A minibinder against a Paracoccaceae NUDIX hydrolase

The surface this binder covers, on a NUDIX hydrolase from Paracoccaceae, runs from a charged loop along a strand to a neighbouring helix. It offers exposed backbone groups and a hydrophobic patch rimmed by acidic and basic side chains. The binder, 87 residues long, meets it mainly with its fourth strand and fourth helix. Everything said here about binding comes from prediction, with structures and outcomes alike computed rather than measured.

Target sequence: MSRLSGSKMPSYSAKAGRLWGFLTRRLVSKQKRGLPSQCGALCWREVGGRKEVLLITSRESGRWIIPKGWPMKGKTLAEAAAQEAWEEAGVRGVVHSTSVGRFRYVKRPRSLAATEVEVTVFPLHVHEEHDDFPERGEREKMWVAPRDAAQLVDNPSLRALLASFG

Starting binder sequence: MEEAIDRIARREDGTLVVDLEEFLAYALSKGMTAEDVERFARAMARRYGVTRSEYLAVRYRGATNRLRGRNLLMYLRIQLRRAREAA

Backbone model:
Amino acid sequence: MSRLSGSKMPSYSAKAGRLWGFLTRRLVSKQKRGLPSQCGALCWREVGGRKEVLLITSRESGRWIIPKGWPMKGKTLAEAAAQEAWEEAGVRGVVHSTSVGRFRYVKRPRSLAATEVEVTVFPLHVHEEHDDFPERGEREKMWVAPRDAAQLVDNPSLRALLASFG
Amino acid sequence: MEEAIDRIARREDGTLVVDLEEFLAYALSKGMTAEDVERFARAMARRYGVTRSEYLAVRYRGATNRLRGRNLLMYLRIQLRRAREAA
């Protein structure tokens, strides 16, 4: 039963997996790139010739993550990522329009089935950090080396993205 | 240990400021374990009245890391581990 072919989570078989992949590709080709999509900011700076990245805590679970949120009308995904970094962490800088990667996480609403969300991540070179910003006091934040950031986050795909940065 | 704490930390306008270079120098010279770092952080918190929710500033090579008190111990342990790996 090893690969969880029918025990704790919904059972999977090779057939079920292929059907899911098929349906997902169809949706992506028509409207959105598959999963519900967010954008995130990989905020970085240089200290003593070495890169640091910024982690914040999620409000719900207190886990270390990067700034992220939903797309914003009238903004590119990169611009929305930069806005989220401002709102959640009080940082400003130059965001690059080419993504450095994606990660996925499971969102588990109180009364609904778990939903997988994909986050497209854009690098933000931080030049300013302000004490007064929209979500001041609501989250913790910390600058660390990318390798240490990778060890602090729980999400495997975010961990991989952080480990490859720098 | 209290003399080292006062070399490493001070209040500036109500904000605790921690000098990371001084901390690392002290911790390396004493061969501090992760448990020793916890003892040090607790003593610092006691001496300066550091609360878990207050923001403090850790300084290193001209950069500042603004942390809540509850994250100071974890941060110091991470930085000591990195300093040892770089040695």
């Amino acid at each position: 039963m090893s690969r969880l072919s029918g025990s704790k989570m919904p059972s999977y078989s090779a057939k079920a997996g292929r059907l899911w992949g098929f349906l997902t590709r169809r949706l992506v080709s028509k409207q959105k790139r598959g999963l519900p999509s967010q954008c995130g900011a990989l905020c970085w700076r240089e200290v003593g010739g070495r890169k640091e990245v910024l982690l914040i805590t999620s409000r719900e679970s207190g886990r270390w993550i990067i700034p992220k949120g939903w797309p914003m009308k009238g903004k590119t995904l990169a611009e929305a990522a930069a806005q989220e970094a401002w709102e959640e962490a009080g940082v400003r800088g130059v965001v690059h329009s080419t993504s450095v990667g994606r990660f996925r996480y499971v969102k588990r609403p109180r009364s609904l089935a778990a939903t997988e969300v994909e986050v497209t991540v854009f690098p933000l070179h931080v030049h300013e950090e302000h004490d007064d910003f929209p979500e001041r006091g609501e989250r913790e934040k910390m600058w660390v080396a990318p390798r240490d950031a990778a060890q602090l986050v729980d999400n495997p795909s975010l961990r991989a993205l952080l480990a490859s940065f720098g | 240990m209290e003399e080292a704490i006062d070399r490493i930390a001070r209040r500036e306008d109500g904000t605790l400021v921690v000098d990371l270079e001084e901390f690392l120098a002290y911790a390396l010279s004493k061969g501090m374990t992760a448990e020793d770092v916890e003892r040090f952080a607790r003593a610092m918190a006691r001496r300066y009245g550091v609360t878990r929710s207050e923001y403090l500033a850790v300084r290193y090579r001209g950069a500042t890391n603004r942390l809540r008190g509850r994250n100071l111990l974890m941060y110091l342990r991470i930085q000591l581990r990195r300093a040892r790996e770089a040695a």

The first variant puts glutamine in place of Ala63 and isoleucine in place of Asn65, both on the binder's fourth strand. Ala63 rests against target Val47, while Asn65 lies against target Trp143 and hydrogen-bonds to its backbone. The modelled interface deteriorates sharply, and no reliable pose emerges. Losing the hydrogen bond or crowding the alanine's site could each be responsible.

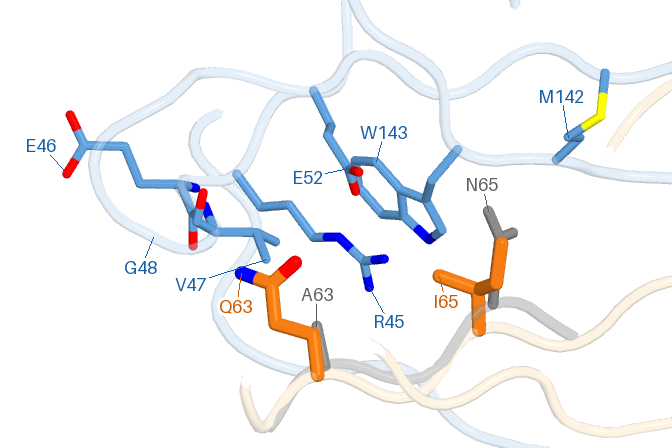
Glutamine in place of Ala63 and isoleucine in place of Asn65, laid onto the earlier pose near target Val47 and Trp143, with old side chains gray, new ones orange and target residues blue. Only one of the repeated predictions is pictured each time, with dashes for its possible hydrogen bonds; the discussion ignores those that don't recur across predictions.

Next come lysine in place of Arg66, which forms a salt bridge with target Asp131, and threonine in place of Arg81, which only grazes target Asp148 and Gln151 from the fourth helix. Predicted affinity is about the same, and the starting design stays. Lysine keeps the salt bridge and threonine makes no lasting contact, so little of value seems to have changed.

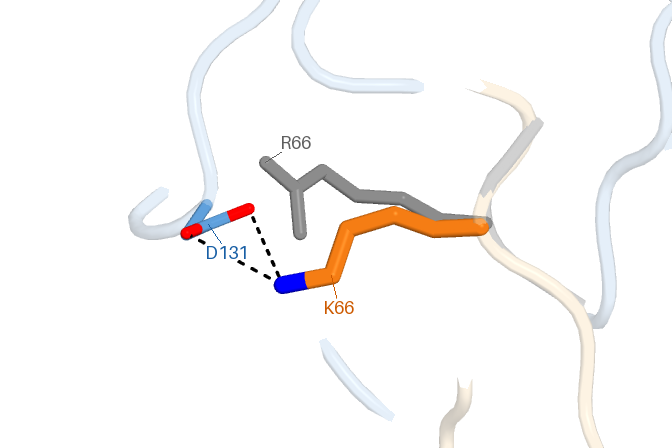
Lysine in place of Arg66, beside target Asp131.

Another variant has phenylalanine in place of Tyr55, on the third strand, and tyrosine in place of Arg82, on the fourth helix. Tyr55 hydrogen-bonds to the backbone of target Arg139. Arg82 touches target Ala145 and pairs with Asp148, but sits near the target's Arg50 and Arg147. This is expected to be a stronger binder, and it becomes the best design so far. Phe55 lies against target Arg139 and Glu140. Tyr82 nestles among target Arg50, Val144, Ala145 and Asp148, hydrogen-bonding to Asp148 and the Ala145 backbone. Binder Arg66 also gains a backbone pairing with target Lys141. Tyrosine plausibly relieves charge repulsion while filling the site, though the credit cannot be divided between the mutations.

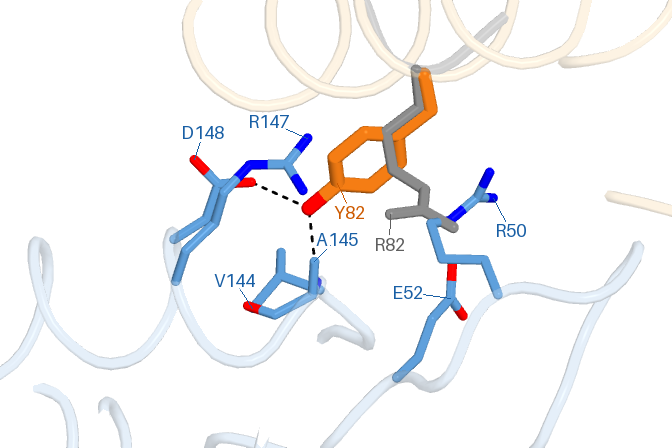
Tyrosine in place of Arg82 among target Arg50, Ala145, Arg147 and Asp148, with the old binder laid onto the new pose.

With both carried forward, the next variant tries methionine in place of Asn65 and tyrosine in place of Arg68. Asn65 now touches target Met142 and still bonds to the Trp143 backbone, while Arg68 lies against target Glu140 and bonds to it through its own backbone. Expected affinity falls steeply. The binder has no dependable pose, so contacts cannot explain the result, although a methionine side chain could not keep the asparagine's hydrogen bond.

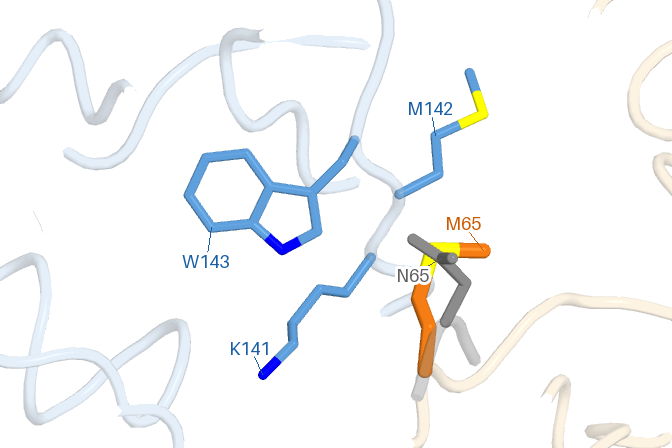
Methionine in place of Asn65, laid onto the earlier pose beside target Lys141, Met142 and Trp143.

Lysine in place of Arg66 returns, now with tyrosine in place of Glu85. Arg66 pairs with the backbone of target Lys141 and sits near target Arg136, and Glu85 forms a salt bridge from the fourth helix to target Arg147. The result is expected to be a weaker binder. Lys66 preserves the backbone pairing, whereas Tyr85 merely brushes target Arg50. Since lysine was tolerated earlier, the lost salt bridge is the likelier cause.

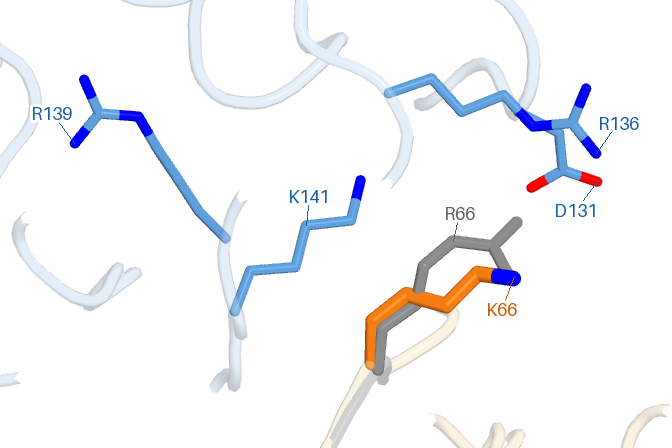
Lysine in place of Arg66, with target Asp131, Arg136, Arg139 and Lys141.

Histidine in place of Tyr82 alters only the ring that sits among target Arg50, Val144, Ala145 and Asp148. The modelled interface deteriorates greatly. Histidine hydrogen-bonds to target Arg50 and Arg147 but reproduces neither the tyrosine's packing nor its bonds to Ala145 and Asp148. The site appears to need the larger ring and the reach of its hydroxyl.

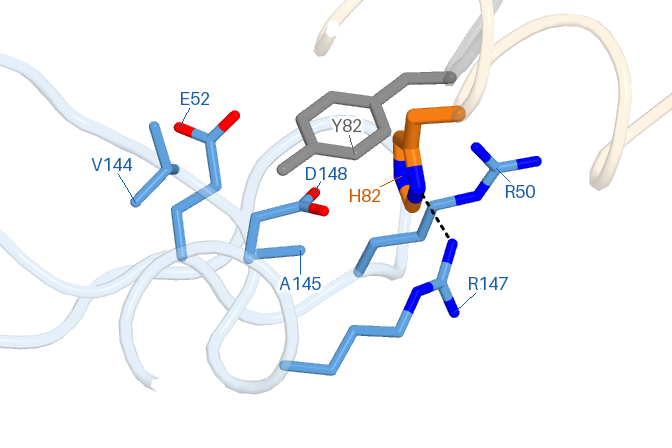
Histidine in place of Tyr82, with target Arg50, Val144, Ala145, Arg147 and Asp148.

Arginine in place of Asn65 is then combined with lysine in place of Asn71. The former asparagine bonds to the backbone of target Trp143, and the latter, on the fourth helix, to target Glu140. Together the mutations are expected to reduce affinity severely, and no convincing pose is found. Long cationic side chains may fit poorly where short polar ones made close hydrogen bonds, but either could be at fault.

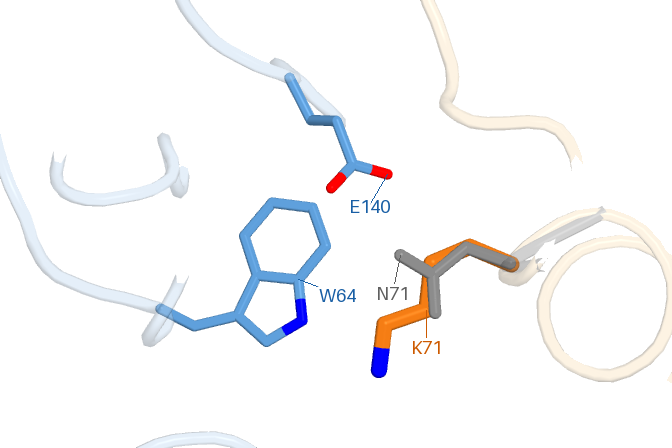
Lysine in place of Asn71, laid onto the earlier pose near target Trp64 and Glu140.

The following variant has glutamine in place of Arg81. In the best design so far, this arginine forms a salt bridge with target Asp148, despite lying near target Arg147. Predicted binding weakens. Glutamine finds no stable partner, and binder Tyr82 loses its hydrogen bonds and its contact with target Val144. Arg81 seemed dispensable in the starting design, but its salt bridge may now help seat the neighbouring tyrosine.

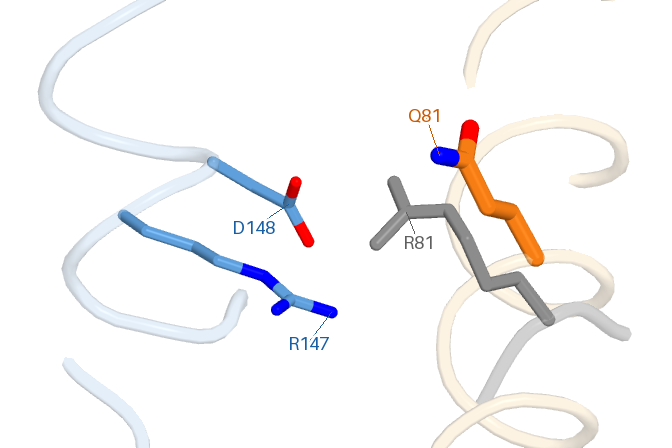
Glutamine in place of Arg81, beside target Arg147 and Asp148.

Isoleucine in place of Ala63 enlarges a residue that now only skims target Arg45 and Glu129. A much weaker binder is expected. Isoleucine does pack against both residues, so the contacts do not explain the loss. Taken with the earlier variant carrying glutamine here, it suggests that this part of the strand accommodates bulk poorly.

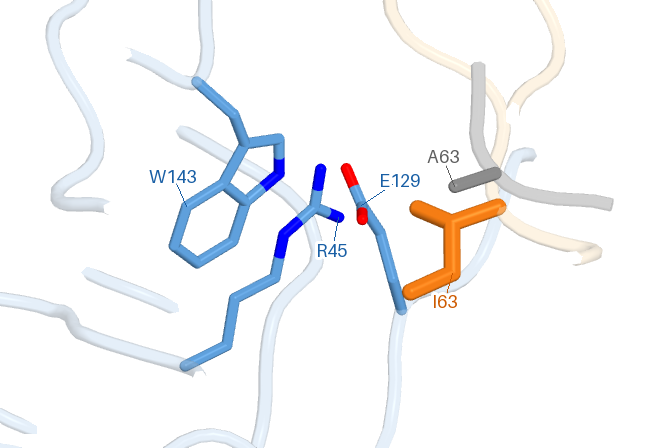
Isoleucine in place of Ala63, with target Arg45, Glu129 and Trp143.

Next, isoleucine in place of Leu67 accompanies threonine in place of Arg81. Leu67 reaches from the fourth strand to target Trp64 and Met142, and Arg81 pairs with target Asp148. The modelled interface deteriorates markedly. Ile67 retains Met142 but misses Trp64, Thr81 has no lasting contact, and binder Tyr82 again loses its hydrogen bonds. The missing arginine probably contributes, and branching closer to the backbone at position 67 may add to the cost.

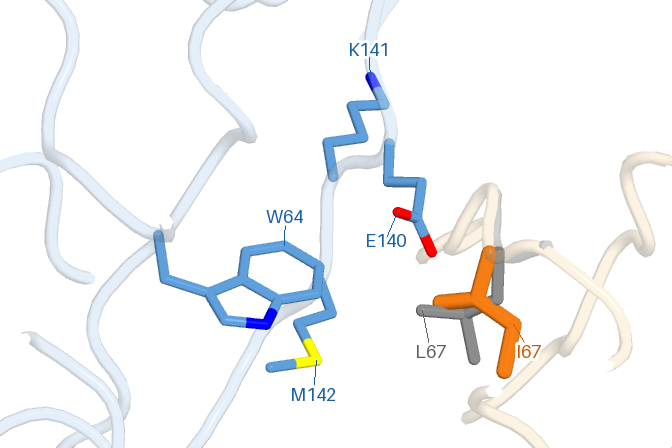
Isoleucine in place of Leu67, near target Trp64 and Met142.

Glutamine in place of Met74 comes with alanine in place of Arg81. Met74, on the fourth helix, covers target Met142 and Leu152, while Arg81 supplies the bridge to target Asp148. The pair is expected to reduce affinity greatly. Gln74 scarcely reaches Leu152, and Ala81 holds on to nothing. Putting a polar amide over a hydrophobic patch and removing a salt bridge could both matter.

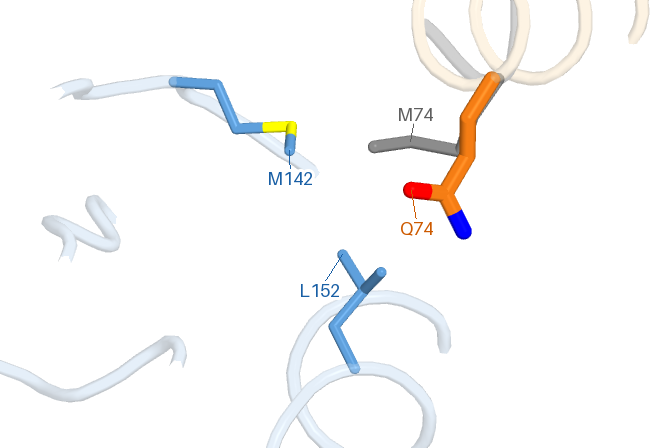
Glutamine in place of Met74, with target Met142 and Leu152.

Leucine in place of Ile78 reshapes a fourth-helix side chain that rests on target Val144. The modelled interface is essentially as good as before, and the mutation is not kept. Leucine leans on target Asp148 instead, suggesting some freedom of shape for a hydrophobic residue of this size.

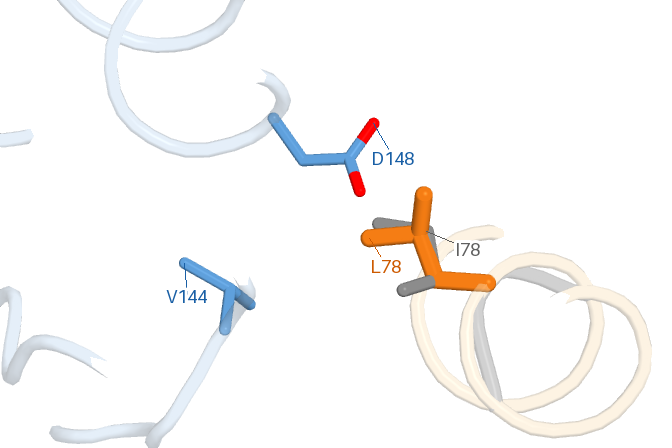
Leucine in place of Ile78, with target Val144 and Asp148.

Another pairing puts alanine in place of Met74 and arginine in place of Gln79. Met74 contacts target Met142 and Leu152, whereas Gln79 lightly touches target Glu52 and Trp143. This variant is expected to bind far more weakly. The binder adopts a different pose, with Arg79 bridging to target Glu140 and lying against Met142, and Ala74 just grazing target Gln151. The methionine may help anchor the original pose, though the new arginine could also draw the binder away from it.

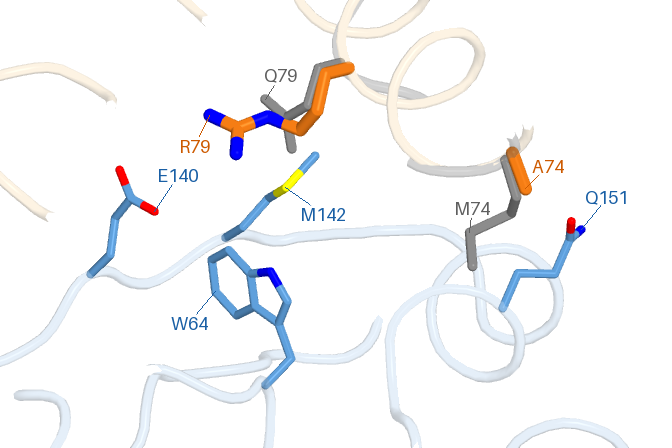
Alanine in place of Met74 and arginine in place of Gln79 near target Glu140, Met142 and Gln151, with the old binder laid onto the new pose.

Tyrosine in place of Arg81 exchanges the partner of target Asp148 for an aromatic ring. Predicted affinity drops a long way. The ring makes only glancing contact with target Arg147, and binder Tyr82 loses its hold on target Val144 and its bond to the Ala145 backbone. Bulk apparently cannot substitute for the charge pair.

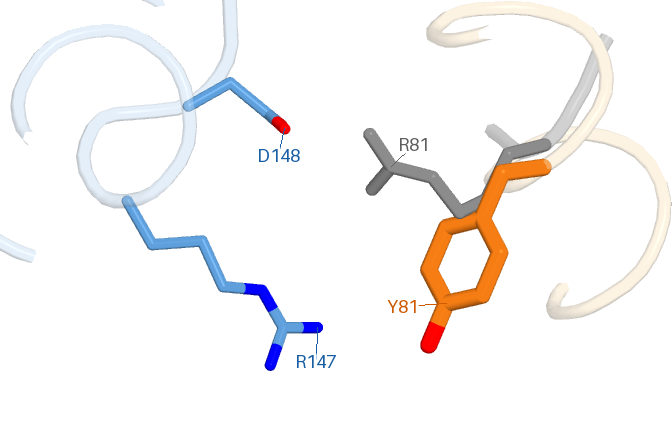
Tyrosine in place of Arg81, beside target Arg147 and Asp148.

Valine in place of Ile78 trims a carbon from the side chain against target Val144. The modelled interface deteriorates badly. Valine touches target Asp148, as leucine did, but this time binder Tyr82 loses its hydrogen bonds and its packing against Val144. Position 78 may need enough volume to support the tyrosine a helical turn away.

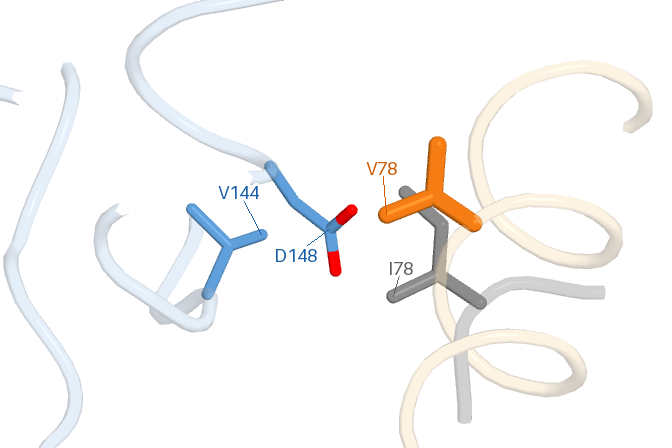
Valine in place of Ile78, with target Val144 and Asp148.

Serine in place of Asn65 shortens the residue that touches target Met142 and bonds to the Trp143 backbone. The mutation is expected to enhance affinity, and this becomes the best design so far. Serine keeps the hydrogen bond, the backbones of binder Tyr60 and Arg61 now bond to target Arg45, and binder Ala63 settles against that same arginine. A smaller polar side chain probably lets this stretch lie closer to the target.

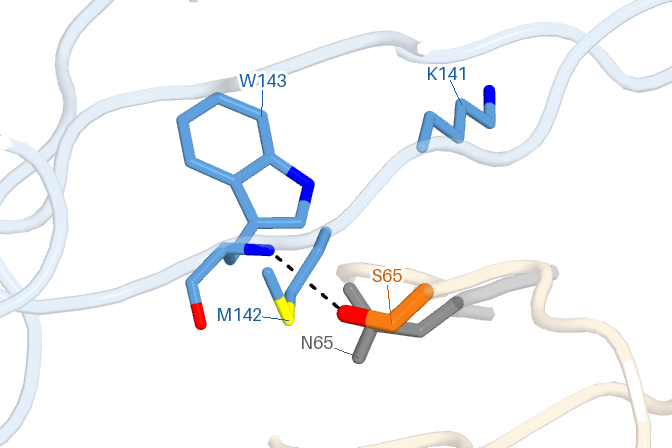
Serine in place of Asn65, beside target Lys141, Met142 and Trp143.

On that background, arginine in place of Phe55 replaces a ring lying across target Gly137, Arg139 and Glu140. Expected affinity hardly moves, and phenylalanine stays. Arg55 hydrogen-bonds to the Gly137 backbone, binder Arg66 regains its bridge to target Asp131, and binder Leu67 loses touch with target Trp64. The gains and losses may roughly cancel.

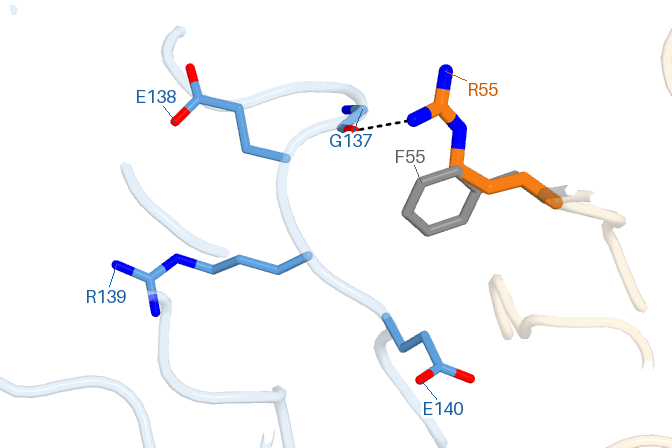
Arginine in place of Phe55, with target Gly137, Glu138, Arg139 and Glu140.

Threonine in place of Ser65 is tried with histidine in place of Arg68. Ser65 bonds to the backbone of target Trp143, and Arg68 engages target Glu140. The variant is expected to be a far weaker binder. His68 preserves the Glu140 contacts, but Thr65 presses on target Met142 and loses the hydrogen bond, while binder Tyr60 and Arg61 let go of target Arg45. This points toward threonine's extra methyl group, although the histidine cannot be cleared.

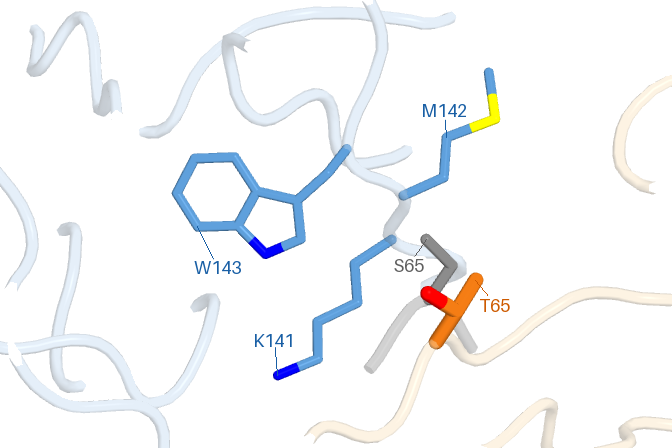
Threonine in place of Ser65, beside target Lys141, Met142 and Trp143.

The best design overall has phenylalanine in place of Tyr55, serine in place of Asn65 and tyrosine in place of Arg82. Its interface is predicted with confidence, and it is expected to be a much stronger binder than the starting design.

Final binder sequence: MEEAIDRIARREDGTLVVDLEEFLAYALSKGMTAEDVERFARAMARRYGVTRSEFLAVRYRGATSRLRGRNLLMYLRIQLRYAREAA

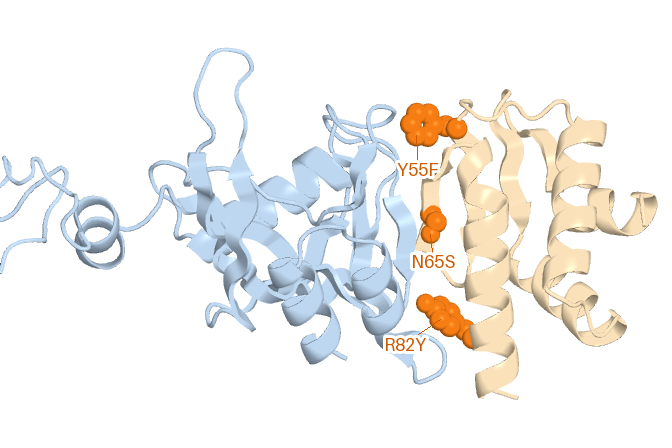
The whole final complex, with the target pale blue, the binder pale orange and the side chains that differ from the start as orange spheres.

The predictions favor a binder whose fourth strand lies close along the target from Glu140 to Trp143. On the binder, that means a small residue at 63, a small hydrogen-bonding residue at 65, with serine the best of those tried, and probably leucine at 67 to reach target Trp64 and Met142. Binder positions 66 and 68 supply backbone hydrogen bonds, Asn71 bonds to target Glu140, and binder position 55 accepts either phenylalanine or arginine.

Along the binder's fourth helix, the predictions favor tyrosine at 82, bonded to target Ala145 and Asp148 and apparently supported by arginine at 81 and isoleucine or leucine at 78. Methionine at 74 over the hydrophobic patch and glutamate at 85 opposite target Arg147 also look worth keeping, though that evidence comes from paired mutations. The changes to avoid are added bulk at 63, long or branched side chains at 65 (tried only in pairs), smaller ones at 78 or 82, and loss of the salt bridge at 81 once the tyrosine sits beside it.